The site on this target, a CENP-V/GFA domain-containing protein, poses a problem of mixed chemistry. Its strands and loops present nonpolar side chains among charged groups and exposed backbone, so a binder must cover the greasy patches without leaving polar atoms short of partners.

Target sequence: MPTGSCLCGAIKVAYTGEPLHTAVCYCHDCRKMNNVQVFQIPKANFTVTQGEPKVYTKISDHGNEIHNHFCGACGTTLFRTGGSPLMKDNVGLRAGVLDDQSILDKPPAVEVYVDRRPQWIQPIENAVQLNSKYERV

Starting sequence of the 65-residue helical minibinder: SRAQALIAISYNLDALGDREAERLFKEVTRAMRTGRVSESLIRRLERYFRRKGSRDGLESVKELQ

Here is the predicted structure of the unmutated complex.
Amino acid sequence: MPTGSCLCGAIKVAYTGEPLHTAVCYCHDCRKMNNVQVFQIPKANFTVTQGEPKVYTKISDHGNEIHNHFCGACGTTLFRTGGSPLMKDNVGLRAGVLDDQSILDKPPAVEVYVDRRPQWIQPIENAVQLNSKYERV
Amino acid sequence: SRAQALIAISYNLDALGDREAERLFKEVTRAMRTGRVSESLIRRLERYFRRKGSRDGLESVKELQ
């Protein structure tokens, strides 16, 4: 059972099973949070096991609420809910909070918002490449 | 690969976001977990993307076949 925590340890999370997929996202929000790698996990498999994250809510470009869950003490962002009509049953876990580094050694399956990828970053080999409109490039 | 196609399809469905896309998304999500893709699902995805005019969706469905 993979576990994660914020930088100060006040908030802990866990999930069961495998993520539906793993992604690197270059959208503006992910860039501002400095957390580009995301594990898409069904809500039924995801639990906050310690503490209570604060929530920052904004409206996406598509008009959907995005809920960013973070530690109020240290500022670490942990996971996202909402933001998409079809992803409402999933959380977007920020992979950087995972306690077991070896989980991160498996490369992401998809890169999204690649039209915003910094020019010095090479595309991940064998990952699906999607632009900001979710079109394959 | 079929796994890559399923991931792409899930995003293609999310971009369209209507009720039929939501039903198909649940089936695609199940296919990701089990690794099994029925021919019925492939045909319904193809029909849906053709009806919506989604070229990217249709290309992704070809990879499932």

All structures and binding effects here are model predictions, and experiments might show something different. Each design modifies the parent sequence, the best so far, and its replacements carry forward only if it ranks better.

## Positions 14, 22 and 56

Problem: Binder Asp14 hydrogen-bonds to target Ser84 and the Leu86 backbone, Glu22 pairs with target Lys88, and Asp56 lies near target Glu135. What do Asp14Ala, Glu22Asp and Asp56Glu do?

Solution: The design ranks about the same. Ala14 trades its hydrogen bonds for contact with target Pro85, Asp22 keeps the salt bridge, and Glu56 bonds to the target's Arg136 backbone. Gains may offset losses.

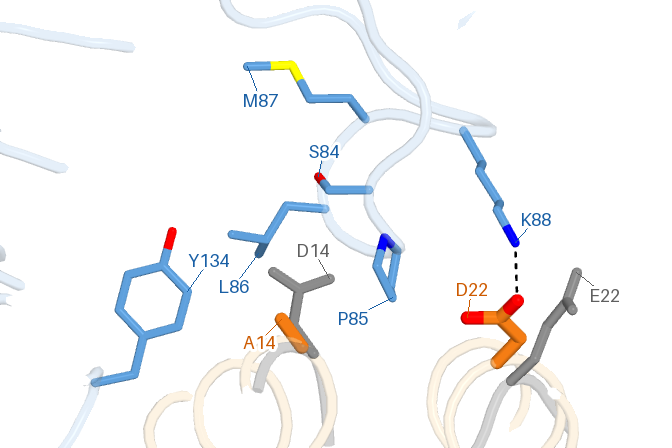
Asp14Ala and Glu22Asp near target Ser84, Leu86 and Lys88, with old side chains gray, new ones orange and target residues blue. Here and below, any dashes link polar atoms that lie close in one sampled model; only those that persist from model to model count as bonds in the text.

## Position 13

Problem: Leu13, on the binder's first helix, only grazes target Leu86. Does Leu13Val matter?

Solution: Predicted binding is essentially unchanged. Valine is equally peripheral, which probably explains why.

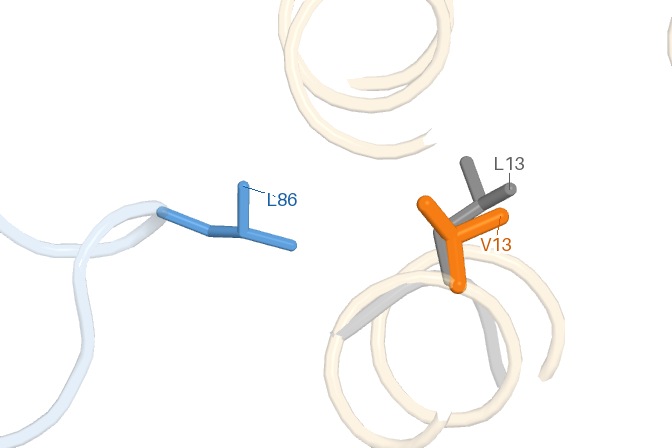
Leu13Val beside target Leu86.

## Positions 11, 14 and 25

Problem: Binder Tyr11 hydrogen-bonds to target His21 and rests against Val110, Leu130 and Tyr134. Binder Asp14 and Phe25 meet the target loop around Leu86. What follows from Tyr11Arg, Asp14Glu and Phe25Tyr?

Solution: Together they are predicted to diminish binding. Arg11 still bonds to target His21 but packs less widely, and Glu14 lacks the loop hydrogen bonds. These losses seem to outweigh a new bond from Tyr25 to target Asn90.

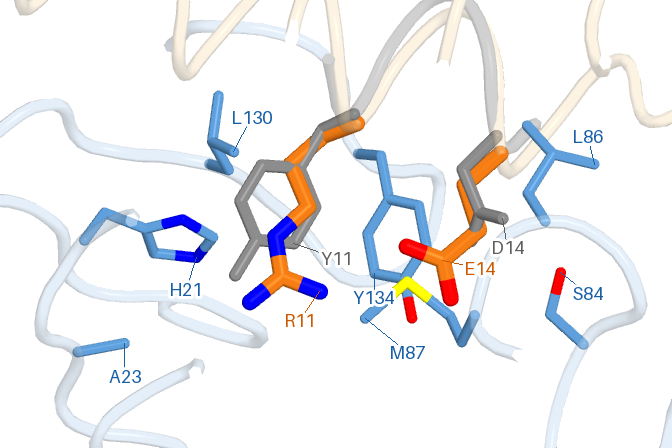
Tyr11Arg and Asp14Glu among target His21, Ser84, Met87 and Tyr134.

## Positions 8 and 33

Problem: Ala8 on the first helix touches target Arg136, and Arg33 on the second touches target Leu20. How do Ala8Val and Arg33Gln fare?

Solution: This design ranks better and becomes the parent sequence. The larger Val8 also reaches target Val128, while Gln33 stays against target Leu20 without a charge. Either added nonpolar contact or charge removal could be responsible.

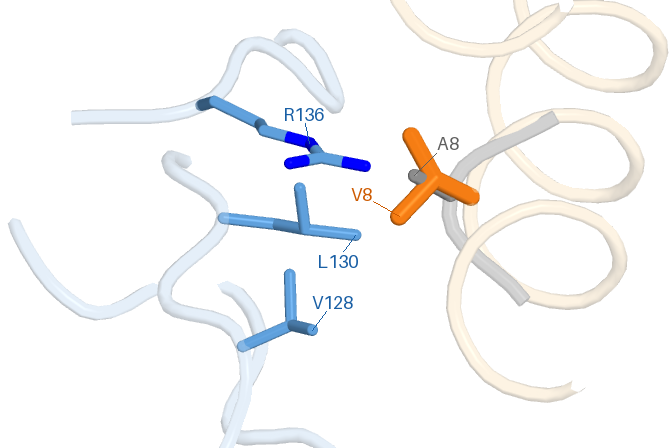
Ala8Val with target Val128, Leu130 and Arg136.

## Position 33

Problem: Binder Gln33 now lies against target Leu20. What does Gln33Phe do?

Solution: By the model, this design is less likely to bind. The ring only brushes target Leu20 and Asn45, suggesting that it fits this spot less well than flexible glutamine.

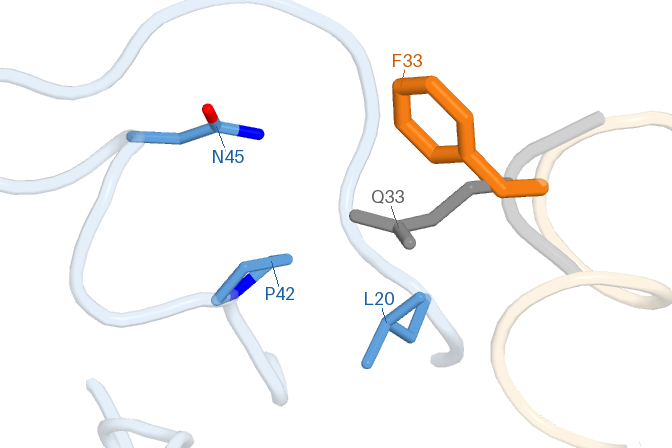
Gln33Phe near target Leu20, Pro42 and Asn45.

## Positions 13 and 22

Problem: Binder Leu13 skims target Leu86, while Glu22 presses on that leucine and forms a salt bridge with target Lys88. What comes of Leu13Met and Glu22Gly?

Solution: The ranking hardly moves. Met13 remains marginal and Gly22 loses the salt bridge, while binder Arg19 meets target Pro85. The charge pair may contribute little, as is common where water competes for both partners.

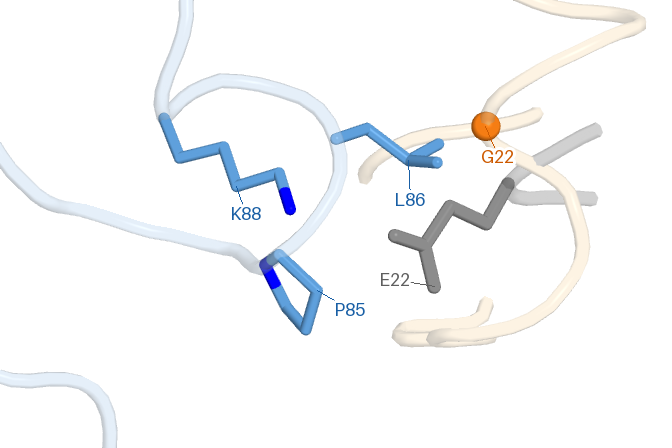
Glu22Gly opposite target Pro85, Leu86 and Lys88.

## Positions 4 and 25

Problem: Binder Gln4 hydrogen-bonds to the target's Asn126 backbone and touches Val128; binder Phe25 covers target Leu86 and Met87. How do Gln4Met and Phe25Met compare?

Solution: The model finds binding about as likely as before. Met4 exchanges the hydrogen bond for contact with target Ala109, and Met25 retains target Leu86. Methionine's flexible, nonpolar chain appears an adequate substitute.

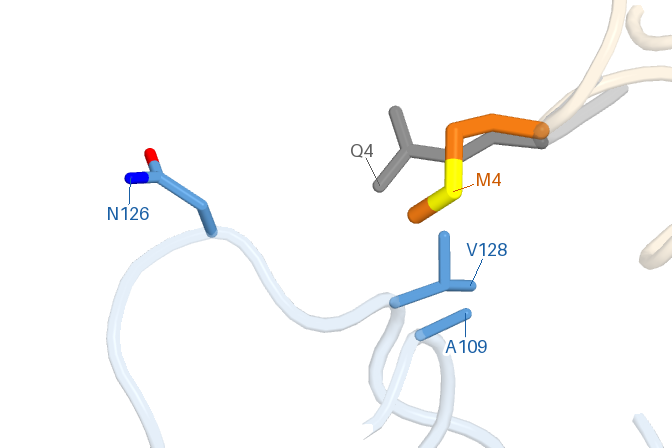
Gln4Met beside target Ala109, Asn126 and Val128.

## Positions 8 and 25

Problem: Binder Val8 contacts target Val128 and Arg136, and Phe25 contacts target Leu86 and Met87. What happens with Val8Ala and Phe25Ile?

Solution: The design ranks level with the parent sequence. Ala8 loses target Val128, Ile25 sits on target Pro85 and Leu86, and binder Tyr11 gains contact with that loop. Either these shifts compensate or Val8 adds little by itself.

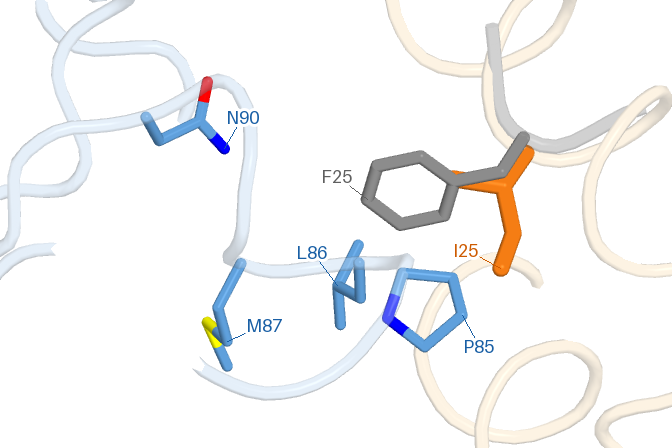
Phe25Ile near target Pro85, Leu86 and Met87.

## Positions 14, 22 and 33

Problem: Binder Asp14, Glu22 and Gln33 engage target Ser84, Lys88 and Leu20, respectively. What is the effect of Asp14Gly, Glu22Lys and Gln33Leu?

Solution: The combination ranks worse. Leu33 holds its contact, but Gly14 gives up target Ser84 and Tyr134, and Lys22 cannot pair with another lysine. Since losing that salt bridge is tolerated elsewhere, glycine, which also destabilizes helices, is a plausible cause.

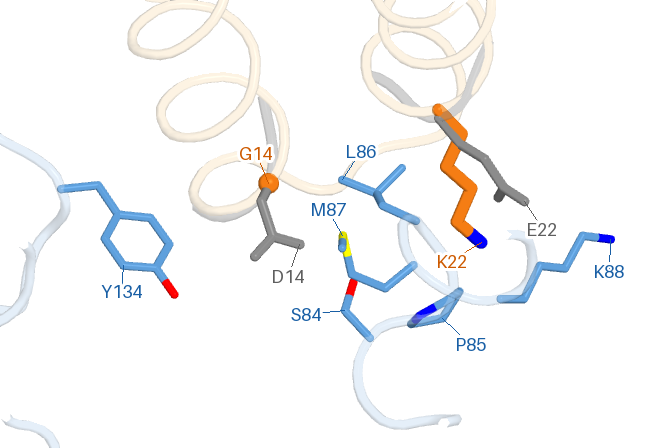
Glu22Lys and Asp14Gly with target Ser84, Leu86, Lys88 and Tyr134.

## Position 11

Problem: Binder Tyr11 hydrogen-bonds to target His21 and nestles against Leu130 and Tyr134. What does Tyr11Ala do?

Solution: It is predicted to diminish binding. Ala11 reaches only target Tyr134, and binder Val8 and Asn12 lose contacts too. The ring probably helps seat this stretch of helix.

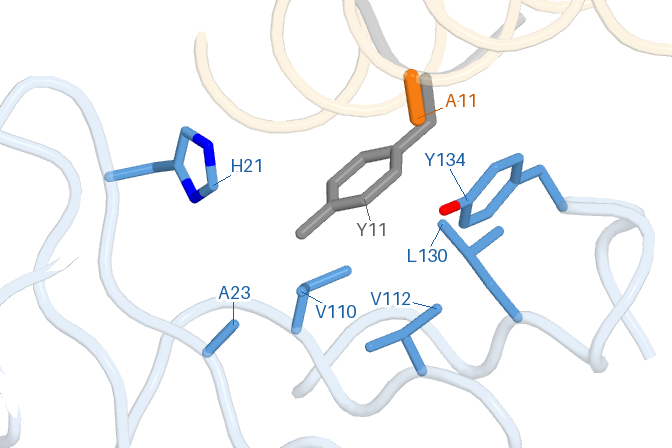
Tyr11Ala facing target His21, Leu130 and Tyr134.

## Positions 4, 10 and 29

Problem: Binder Gln4 bonds to the target's Asn126 backbone, Ser10 has no consistent partner, and Thr29 touches target Leu20. What do Gln4Arg, Ser10Trp and Thr29Gln bring?

Solution: They are predicted to boost binding, and all three enter the parent sequence. Arg4 preserves the backbone bond, Trp10 spreads over target His21, Gln40 and Met87, and Gln29 adds a hydrogen bond to target Asn90. Tryptophan's broad new contact is a tempting explanation, but its share is not isolated.

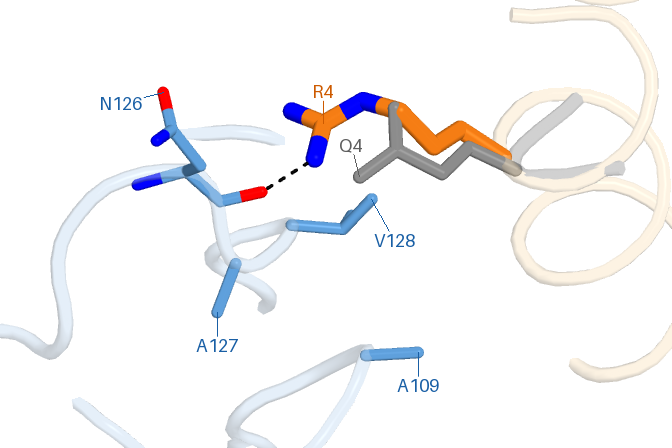
Gln4Arg alongside target Asn126 and Val128.

## Positions 4, 13 and 32

Problem: Binder Arg4 meets target Asn126 and Val128, Leu13 grazes target Leu86, and Met32 leans on target Leu20. How do Arg4Phe, Leu13Phe and Met32Trp fare?

Solution: The design ranks far worse. The model cannot place the binder reliably, so no contacts explain the result. Crowding by the added rings is one possibility.

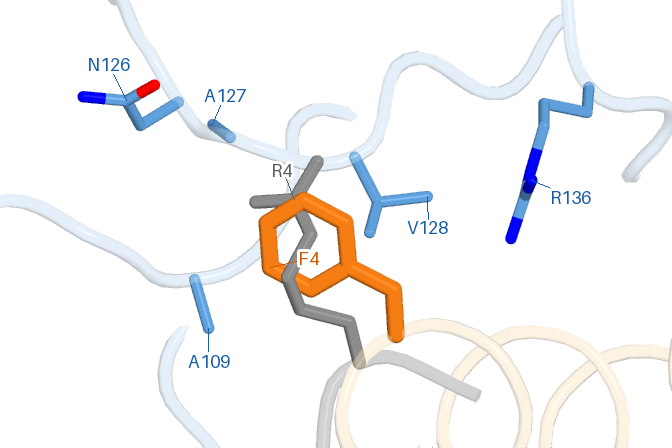
Arg4Phe with target Asn126, Val128 and Arg136.

## Position 11 with proline

Problem: Within the first helix, Tyr11 contacts target His21, Val112, Leu130 and Tyr134. What follows from Tyr11Pro?

Solution: Binding becomes far less likely, by the model. Of those partners, Pro11 keeps only Tyr134. Proline also lacks the backbone hydrogen a helix needs, so distortion may compound the loss of the aromatic ring.

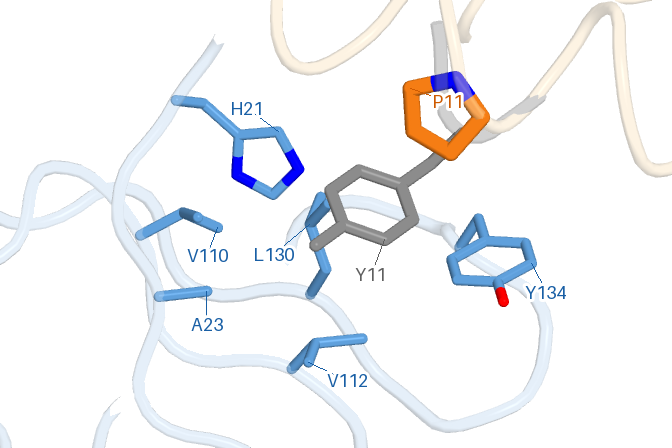
Tyr11Pro among target His21, Val112, Leu130 and Tyr134.

## Positions 5, 11 and 63

Problem: Binder Ala5 scarcely reaches target Arg136, Glu63 forms a salt bridge with it, and Tyr11 hydrogen-bonds to target His21. What do Ala5Ile, Tyr11Phe and Glu63Asp change?

Solution: The ranking stays about level. Ile5 remains peripheral and Asp63 keeps the bridge. Phe11 loses the hydrogen bond but still lies against target His21, Leu130 and Tyr134, suggesting that the ring matters more than the hydroxyl.

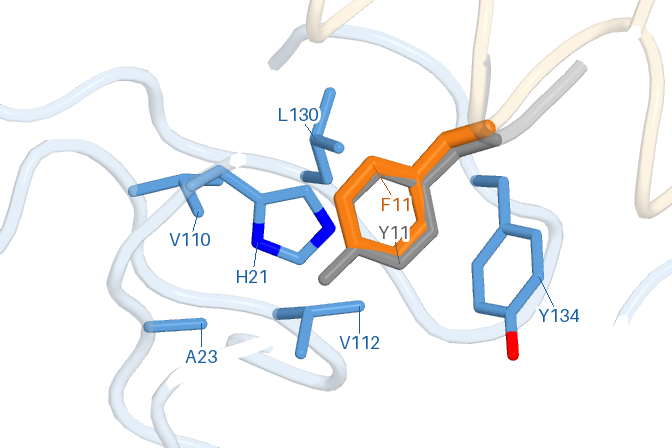
Tyr11Phe beside target His21, Leu130 and Tyr134.

## Positions 4, 13 and 15

Problem: Binder Arg4 bonds to the target's Asn126 backbone, Leu13 brushes target Leu86, and Ala15 touches target Tyr134. What about Arg4Phe, Leu13Ile and Ala15Met?

Solution: Predicted binding holds steady. Phe4 rests on target Asn126 and Val128, Ile13 stays marginal, and Met15 extends to target His62 and Lys133. Phe4 is tolerated here, so its earlier poor showing probably involves Leu13Phe or Met32Trp.

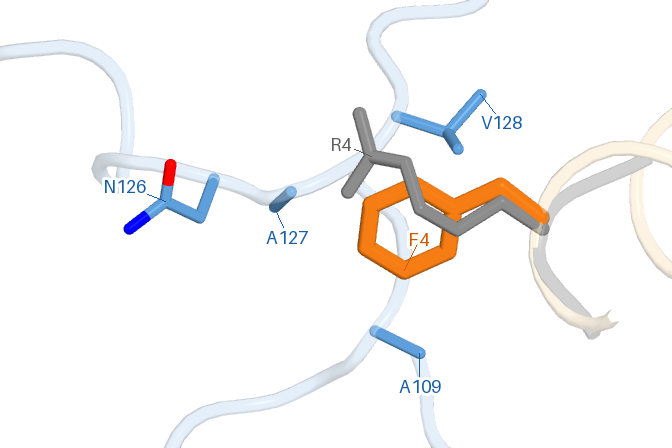
Arg4Phe near target Ala109, Asn126 and Val128.

## Position 14

Problem: Binder Asp14 now hydrogen-bonds to target Ser84 and touches Met87. What does Asp14Ile do?

Solution: It is predicted to boost binding and joins the parent sequence. Ile14 gives up the hydrogen bond and settles among target Leu86, Met87 and Tyr134. These largely nonpolar neighbors probably suit a hydrocarbon better than a carboxylate, which is costly to strip of water.

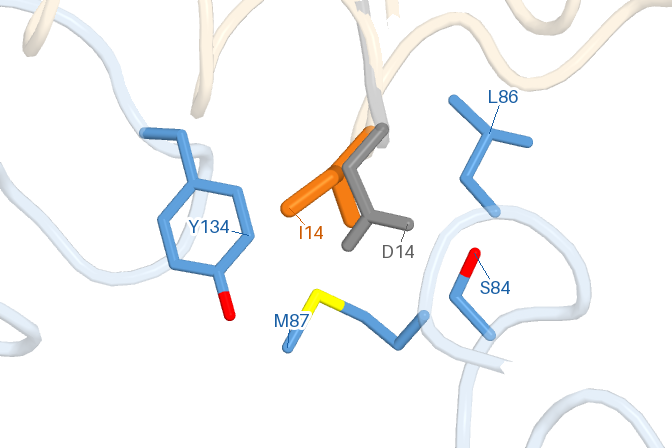
Asp14Ile with target Ser84, Leu86, Met87 and Tyr134.

## Positions 11 and 25

Problem: Binder Tyr11 spans target His21, Val110, Val112, Leu130 and Tyr134, while Phe25 touches target Leu86. How do Tyr11Glu and Phe25Val compare?

Solution: This pair ranks far worse. Val25 keeps its partner, but Glu11, though hydrogen-bonded to target His21, loses both target valines. A charge in place of the ring is the likelier cause.

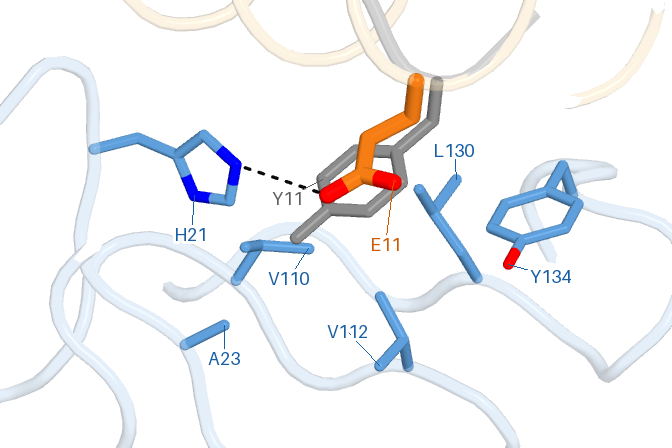
Tyr11Glu facing target His21, Val110, Val112 and Tyr134.

## Positions 8, 11 and 33

Problem: Binder Val8 touches target Val128 and Arg136, Tyr11 covers the patch beside target His21, and Gln33 meets target Leu20. What comes of Val8Ile, Tyr11Met and Gln33Tyr?

Solution: The model finds this design much less likely to bind. Ile8 keeps its partners, and Tyr33 adds target Pro42 and a hydrogen bond to Asn45. Met11, however, loses target His21, Val110 and Val112, suggesting that nonpolar character alone cannot replace the ring.

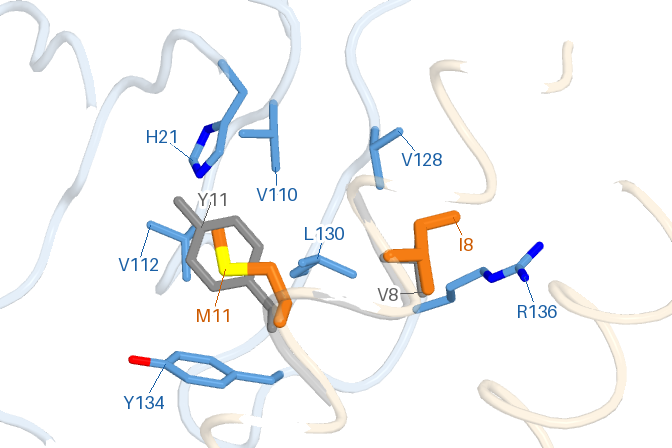
Tyr11Met and Val8Ile among target His21, Val110, Val128 and Arg136.

## What the target wants

The best design overall comes from the Asp14Ile step and also carries Gln4Arg, Ala8Val, Ser10Trp, Thr29Gln and Arg33Gln. It ranks far better than the start, and its interface is predicted with confidence.

Final sequence: SRARALIVIWYNLIALGDREAERLFKEVQRAMQTGRVSESLIRRLERYFRRKGSRDGLESVKELQ

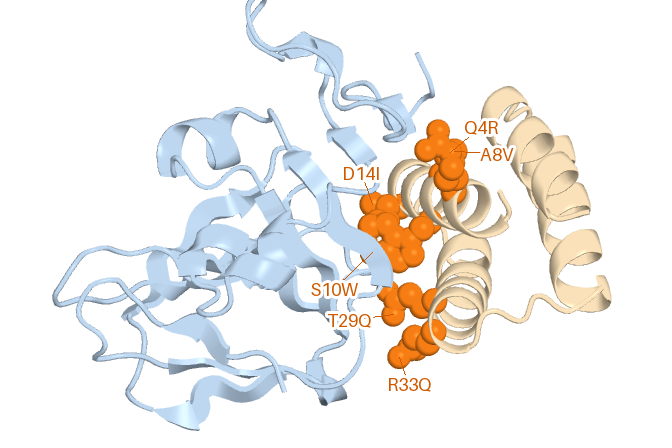
The final complex, with the target pale blue, the binder pale orange and side chains that differ from the start as orange spheres.

The predictions favor an interface carried by the binder's first helix: an aromatic ring at position 11 against target His21, Leu130 and Tyr134, and nonpolar isoleucine at 14 against target Leu86, Met87 and Tyr134. They also favor binder Val8 and Trp10 for packing, Arg4 and Gln29 for hydrogen bonds, and Gln33 beside target Leu20, although these gains appear only in combinations.

Binder positions 4, 13, 22 and 25 accept some variety, and the salt bridge to target Lys88 appears dispensable. The predictions disfavor removing the aromatic ring at 11 or placing phenylalanine at 33. With less certainty, they also argue against glycine at 14 and against large rings at 13 and 32 together.